# Mutations in a minibinder against Culicoides CSON006199

The target is the CSON006199 protein from Culicoides.

Target sequence: MACPLDAEEIDYVKRIWKICASNIHQLGEVVFFKFFEKYPSYIIFFPKFKDYNLQQLKNSPAFRNHGYLIMCQIGDSITQLGTPDGWENIKKAWHAHGDMHVVLKVKRIQFMQFRDVVVDQILGISSMSHVDEVKKAYIKFFNAIFAFSFEKSGAT

Starting binder sequence: GRRYTEEEARERMLRIAADPRDSEDINRLLLAAMIYIYFGRLDEAMEYVRRALKRLAESGSADESARRRALALLYEYELEKFGTGSEAERLLRQ

Here is the predicted structure of the unmutated complex.
Amino acid sequence: MACPLDAEEIDYVKRIWKICASNIHQLGEVVFFKFFEKYPSYIIFFPKFKDYNLQQLKNSPAFRNHGYLIMCQIGDSITQLGTPDGWENIKKAWHAHGDMHVVLKVKRIQFMQFRDVVVDQILGISSMSHVDEVKKAYIKFFNAIFAFSFEKSGAT
Amino acid sequence: GRRYTEEEARERMLRIAADPRDSEDINRLLLAAMIYIYFGRLDEAMEYVRRALKRLAESGSADESARRRALALLYEYELEKFGTGSEAERLLRQ
Repeated sequence: MACPLDAEEIDYVKRIWKICASNIHQLGEVVFFKFFEKYPSYIIFFPKFKDYNLQQLKNSPAFRNHGYLIMCQIGDSITQLGTPDGWENIKKAWHAHGDMHVVLKVKRIQFMQFRDVVVDQILGISSMSHVDEVKKAYIKFFNAIFAFSFEKSGAT
Repeated sequence: GRRYTEEEARERMLRIAADPRDSEDINRLLLAAMIYIYFGRLDEAMEYVRRALKRLAESGSADESARRRALALLYEYELEKFGTGSEAERLLRQ
């Protein structure tokens, strides 16, 4: 369970995240808005927003804070990449998160679909060379941390 | 695979949130708080947020990740209860 990213991949993830994190509230809001725009039925995983339409989600401070919370957890994981205890800290954080997803019946496919929305948004916010390498590094990163959410839960 | 009813999912989440055996683990406390917030049980959520913040203060930990998450959950409580999250929002932006 060692970190699957090499030093160049970690550098890509960290450098691009620094750009995205300058507007972390906006990133979270847009990611979750686009996620529910693409997969409306997944609102069922968030009972508080169950009957919200997209405009109500867009205008909800609680919805924006939820996006902020998740982006902060992602950003804290990225900050810890490549540090001495960083990978173990990342694993502990995402293990704790996984218990809730088992109960909510969130499956790996929802995580992969969420991953793709986040990655698309990251790539769309920044103008960069090496787009394919950045994309691959982020997919590798998200696949690894989301897998920790399933290691303790037994979710498929 | 097996499908769970909304009622089954609710019961399991509440059992996880109410489990006292992990009450000193900050990540478990914050998970419990998130579950209670999802179901609109804000005062119960705040019990867990306050315990997490107390645990962070007692440990002397500089775990900024856990602190930010706890404050984001406090912000959700303040928004739901008072319509504004000014205290938590101020702390989150520092």

All structures here are models of the complex, and every binding outcome is a prediction drawn from them rather than a measurement.

## The surfaces around target N65 and M100

The first design combines Y4F in the binder's N-terminal loop, E6D in helix 1 and E76K in helix 4. Y4 grazes target V102, E76 grazes target N65, and E6 has no lasting contact. Computed binding goes down relative to the starting design, which is retained. The variant cannot be placed reliably on the target, and such sparse original contacts do not explain why.

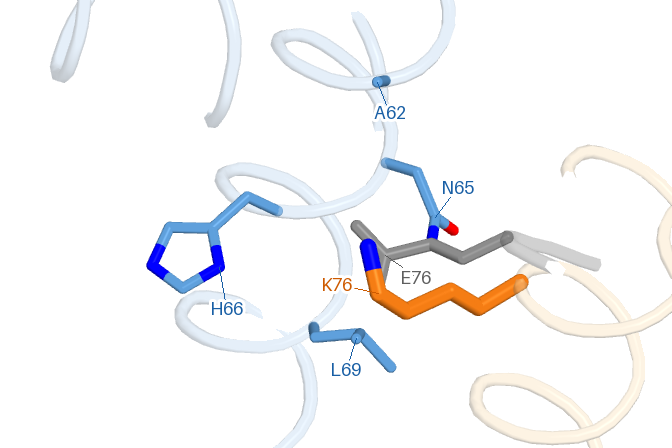
Binder E76K near target A62, N65, H66 and L69, with the old side chain in gray, the new one in orange and target residues in blue. These views use one predicted model apiece and draw its polar contacts as dashes; the text counts only contacts that most of the models share.

The next design carries M13I in helix 1 and L79D in helix 4. M13 rests against target V103, and L79 against target P61 and A62. This pair underperforms the starting design in silico and yields no dependable pose. A carboxylate probably suits the nonpolar proline and alanine poorly, although the branched isoleucine may also contribute.

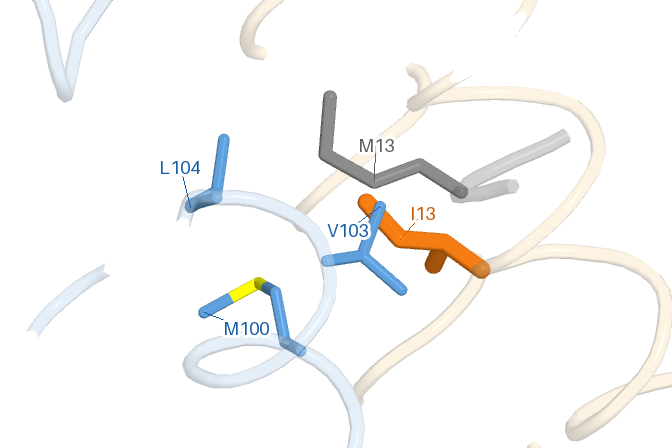
Binder M13I, overlaid on the earlier design's pose, near target M100, V103 and L104.

I35Q in helix 2 comes with L73I in helix 4. I35 only brushes target M100, while L73 lies against target L69. Computed binding is essentially unchanged. Q35 packs against target M100 and I73 keeps the leucine's partner, but the binder shifts, separating M13 from target V103 and L79 from target P61. Gains and losses may cancel.

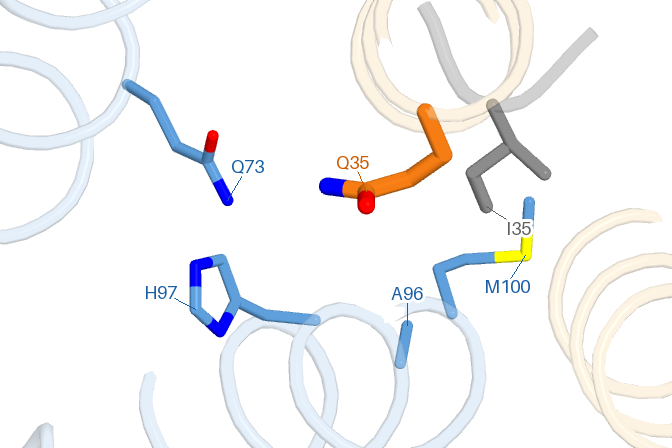
Binder I35Q near target Q73, A96, H97 and M100, with the old binder overlaid on the new pose.

Another design joins the loop mutations R3K and Y4F to E80A in helix 4. R3 and Y4 lightly touch target K105 and V102, respectively, and E80 forms a salt bridge with target K48. In silico, it performs on a par with the starting design. K3 grazes target G154, F4 meets target S153, and binder E76 gains a hydrogen bond to target N65. A80 makes no stable contact, so the salt bridge appears dispensable or compensated.

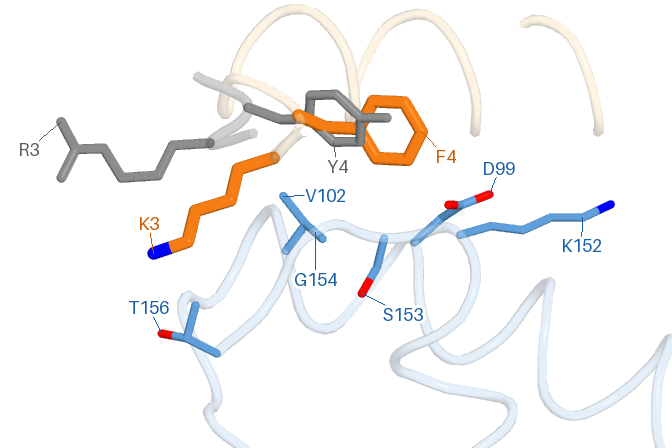
Binder Y4F and R3K near target D99, V102, K152, S153 and G154, with the old binder overlaid on the new pose.

R3N, M13F and L31W replace a light contact with target K105, packing against target V103 and, from helix 2, packing against target A96. Computed binding holds level. The large W31 ring spans target Q73, A96, H97 and M100, and binder A9 settles against target V103. Neither N3 nor F13 keeps a partner, which may offset the added surface.

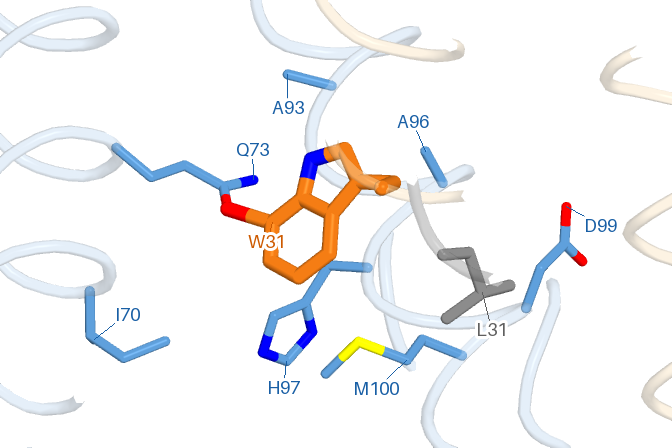
Binder L31W near target Q73, A96, H97 and M100.

A9L in helix 1 is paired with R69F in helix 4. A9 just reaches target V103, and R69 skims target L69 and Q73. Computed binding falls, and the model finds no reliable arrangement. Leucine may crowd a site sized for alanine, while phenylalanine removes the arginine's charge and hydrogen bond donors, but these effects cannot be separated.

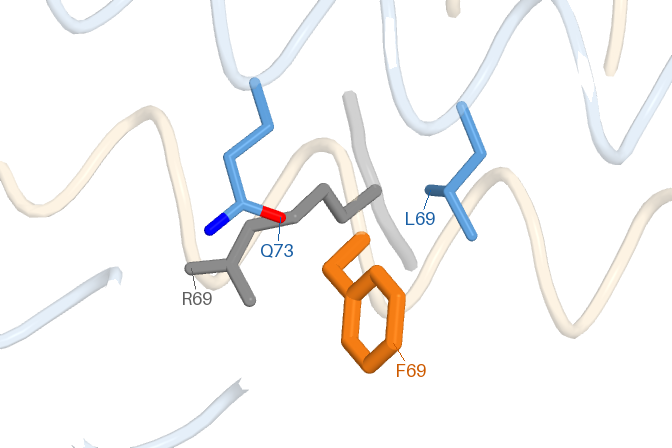
Binder R69F near target L69 and Q73.

The following design introduces Y4E in the loop with N27W and R28K in helix 2. Y4 and N27 are in marginal contact with target V102 and A93, respectively, and R28 has no regular partner. There is no appreciable change in computed binding, so the starting design remains the best so far. E4 forms a salt bridge with target K105, W27 lies on target K92 and A96, and K28 stays free. The pose moves, adding contacts with target C72, Q73 and D99 but breaking the backbone hydrogen bond between binder A72 and target N65. The new interactions seem to substitute for old ones.

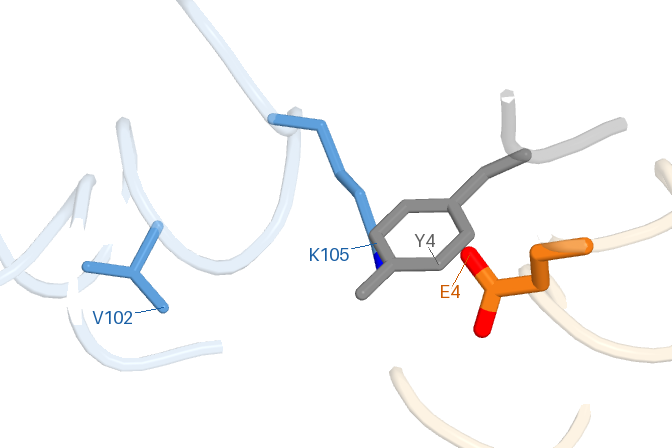
Binder Y4E near target V102 and K105.

## The target helices bearing D99 and Y68

M13L, Y38F and E76R alter helices 1, 2 and 4 together. M13 contacts target V103, Y38 covers target M100 and L104, and E76 grazes target N65. This design outperforms the start in silico and becomes the best design so far, so all three mutations carry forward. In a shifted pose, L13 packs against target A96, D99 and M100, F38 adds target V103 to its partners, and A9 meets target D99. R76 only brushes target N65 and L69. Fuller hydrophobic coverage around target M100 is a plausible cause, though no single mutation can be credited.

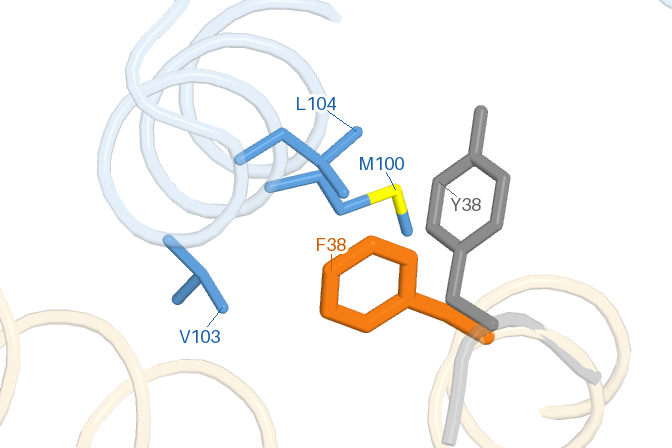
Binder Y38F near target M100, V103 and L104, with the old binder overlaid on the new pose.

On this background, A9L and I35A accompany the reversion R76E. A9 now sits against target D99 and V102, I35 against target M100, and R76 lightly touches target N65 and L69. Computed binding drops sharply, with no trustworthy pose. Both designs containing A9L have lost ground, consistent with limited room there, but trimming I35 could also uncover the target methionine.

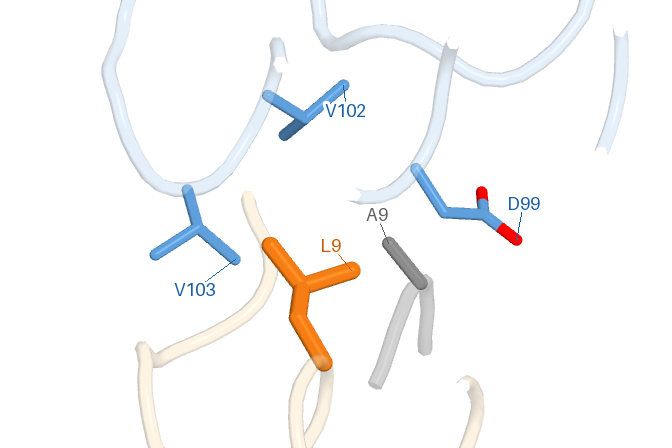
Binder A9L near target D99, V102 and V103.

A9R and A72F replace two alanines. A9 adjoins target D99 and V102, while A72 in helix 4 packs against target Y68 and L69 and makes a backbone hydrogen bond with target N65. The variant greatly underperforms the best design so far in silico and has no well-defined pose. Bulk at either site probably holds the helices apart, even though arginine could in principle pair with target D99.

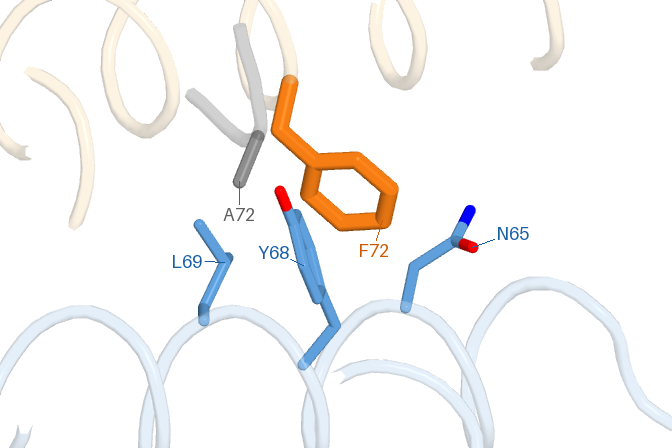
Binder A72F near target N65, Y68 and L69.

The next design combines D25S and A72G. D25 lies in a loop with no persistent target contact, and A72 has the contacts with target N65, Y68 and L69 just described. Computed binding goes up, and both mutations enter the best design so far. S25 remains unengaged. G72 gives up the methyl packing but keeps its hydrogen bond, and binder R68 gains a backbone hydrogen bond with target Y68. Glycine may let helix 4 approach more closely, which would fit the phenylalanine result, although an indirect effect of D25S is possible.

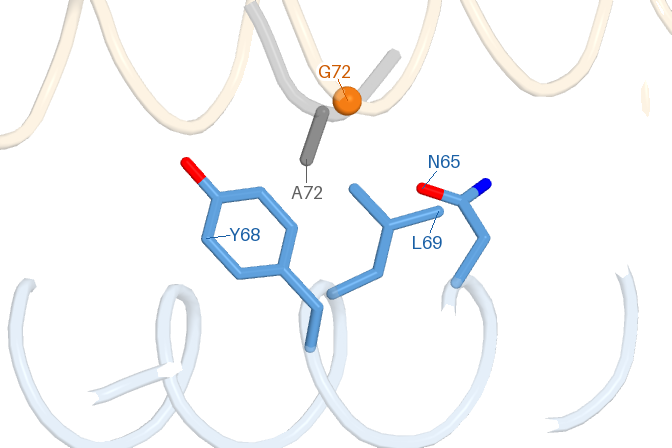
Binder A72G near target N65, Y68 and L69.

## The interface margins and binder helix 2

R2K in the N-terminal loop is tested with L31Q in helix 2. R2 grazes target K152, and L31 now only skims target K92 and A96. Computed binding stays about where it was. Q31 hydrogen-bonds to the backbone of target K92, but K2 approaches the similarly charged target K107, and binder Y4 loses its packing on target K152. These peripheral changes may balance out.

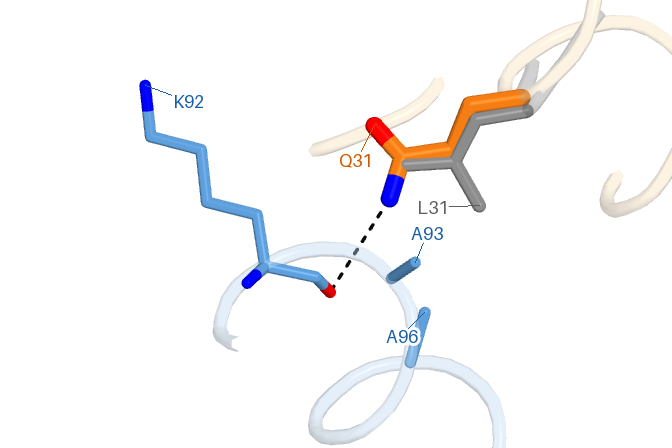
Binder L31Q near target K92, A93 and A96.

R12Y in helix 1 is combined with R76L and L79R in helix 4. R12 forms a salt bridge with target D99, R76 sits near the positive charge of target K48, and L79 covers target P61 and A62. Computed binding goes down steeply, and no reliable complex emerges. Losing the salt bridge and placing a charge on a nonpolar patch could outweigh any relief of repulsion. Both charged replacements of L79 occur in poorer designs, though neither occurs alone.

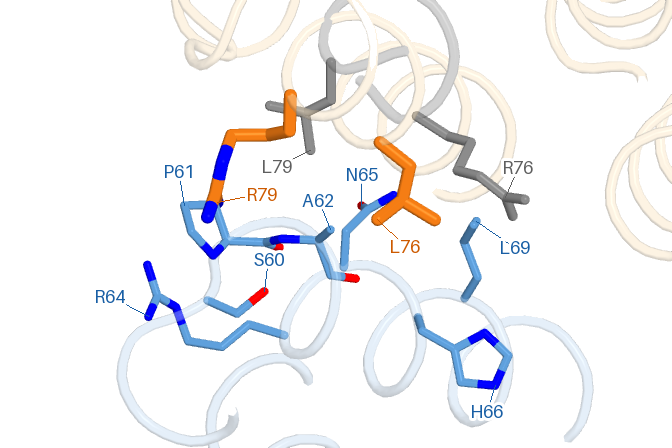
Binder R76L and L79R, overlaid on the earlier design's pose, near target P61, A62, N65 and L69.

L13K and M34H change neighboring helices. L13 lies against target A96, D99 and M100, and M34 in helix 2 against target H97 and M100. In silico, the design falls far short of the best so far and lacks a dependable pose. Burying a lysine charge beside the target methionine is likely costly, and a rigid histidine ring may fit less readily than a flexible chain.

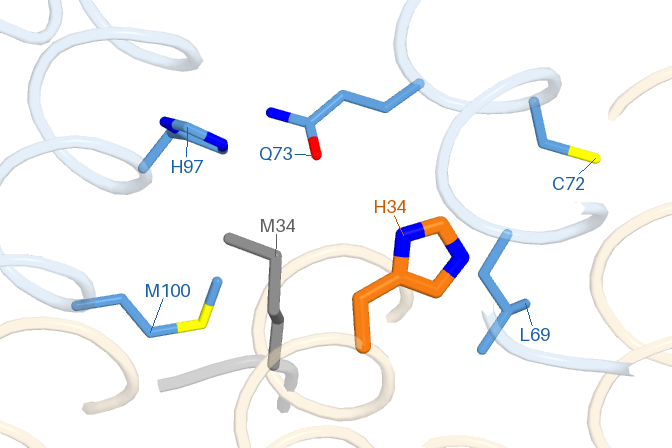
Binder M34H near target Q73, H97 and M100.

A further design brings together Y4I in the loop, M46G in helix 3 and L92M in helix 5. Y4 contacts target K152 and S153, M46 has no stable target partner, and L92 leans on target Y68. It outperforms the best design so far in silico and replaces it, keeping all three mutations. I4 retains target S153, M92 retains target Y68, and G46 makes no lasting contact. Binder Y75 newly packs against target P61, hinting at a better seating of helix 4, but the contacts do not identify the mutation responsible.

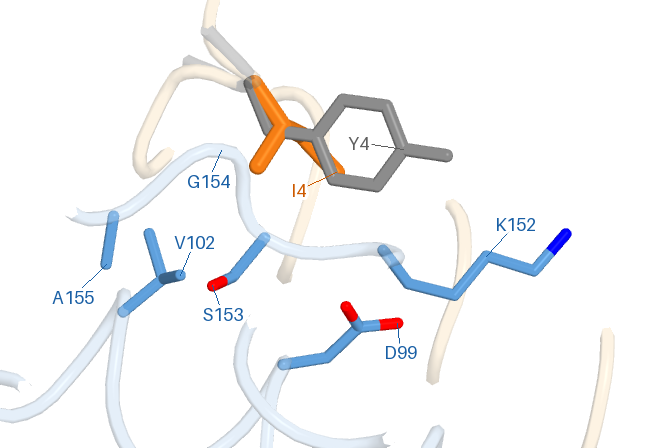
Binder Y4I near target V102, K152, S153 and G154.

L31N and M34E both fall in helix 2, where L31 brushes target A96 and M34 packs against target H97 and M100. Computed binding declines. N31 has no steady partner, and E34 keeps only target M100. Binder R69 also loses its packing against target C72 and D76 and its salt bridge with the latter, which may account for the decline.

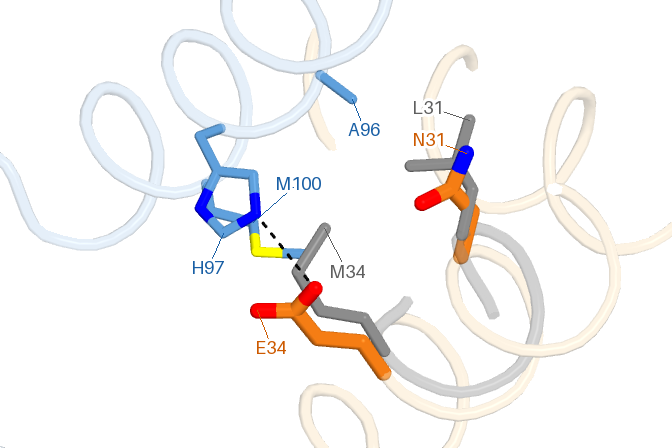
Binder M34E and L31N near target A96, H97 and M100.

M34E is also combined with I16V in helix 1 and I26V in helix 2. Neither isoleucine holds a target contact, while M34 rests on target H97 and M100. Computed binding is comparable to that of the best design so far, which stays in place. The valines remain unengaged, but E34 hydrogen-bonds to target Q73 and H97 while packing against target M100. Binder I4 gains target V102 and N27 bonds to target Q80, whereas R28 nears the like charge of target K92. Glutamate thus seems tolerable at position 34 when it finds polar partners.

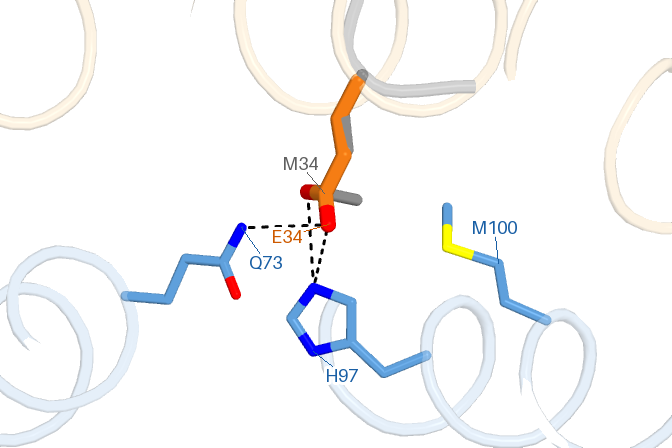
Binder M34E near target Q73, H97 and M100.

## The complete interface

The best design overall carries Y4I, M13L, D25S, Y38F, M46G, A72G, E76R and L92M. Its computed binding is far above that of the start, and its interface is predicted with confidence.

Final binder sequence: GRRITEEEARERLLRIAADPRDSESINRLLLAAMIYIFFGRLDEAGEYVRRALKRLAESGSADESARRRALGLLYRYELEKFGTGSEAERLMRQ

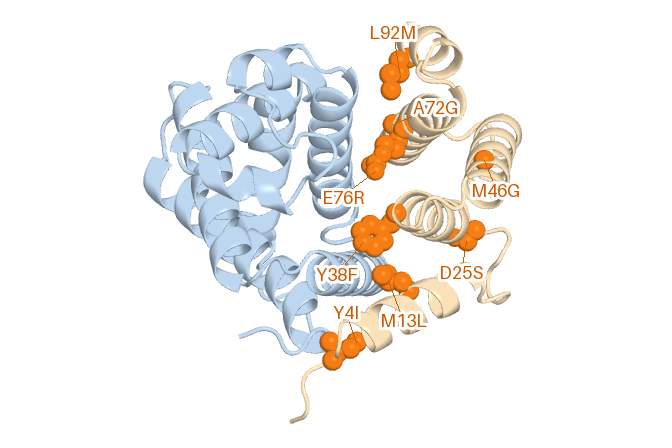
The final complex, with the target in pale blue, the binder in pale orange and side chains that differ from the start as orange spheres.

The predictions favor a binder that covers two helical surfaces of this target. Around target M100, V103 and L104, they favor nonpolar side chains, supplied by binder L13, M34, I35 and F38, with a small alanine at position 9 and R12 pairing with target D99. Along target P61 to D76, they favor glycine at binder position 72, hydrophobic packing from L73, Y75, L79 and M92, and R69 pairing with target D76.

Binder positions 3, 4, 31 and 80 accept varied side chains, and extra contacts there need not raise computed binding. The changes to avoid, inferred from designs with several mutations each, are bulk at binder positions 9 and 72, charge at 13 and 79, and removal of the arginines at 12 and 69.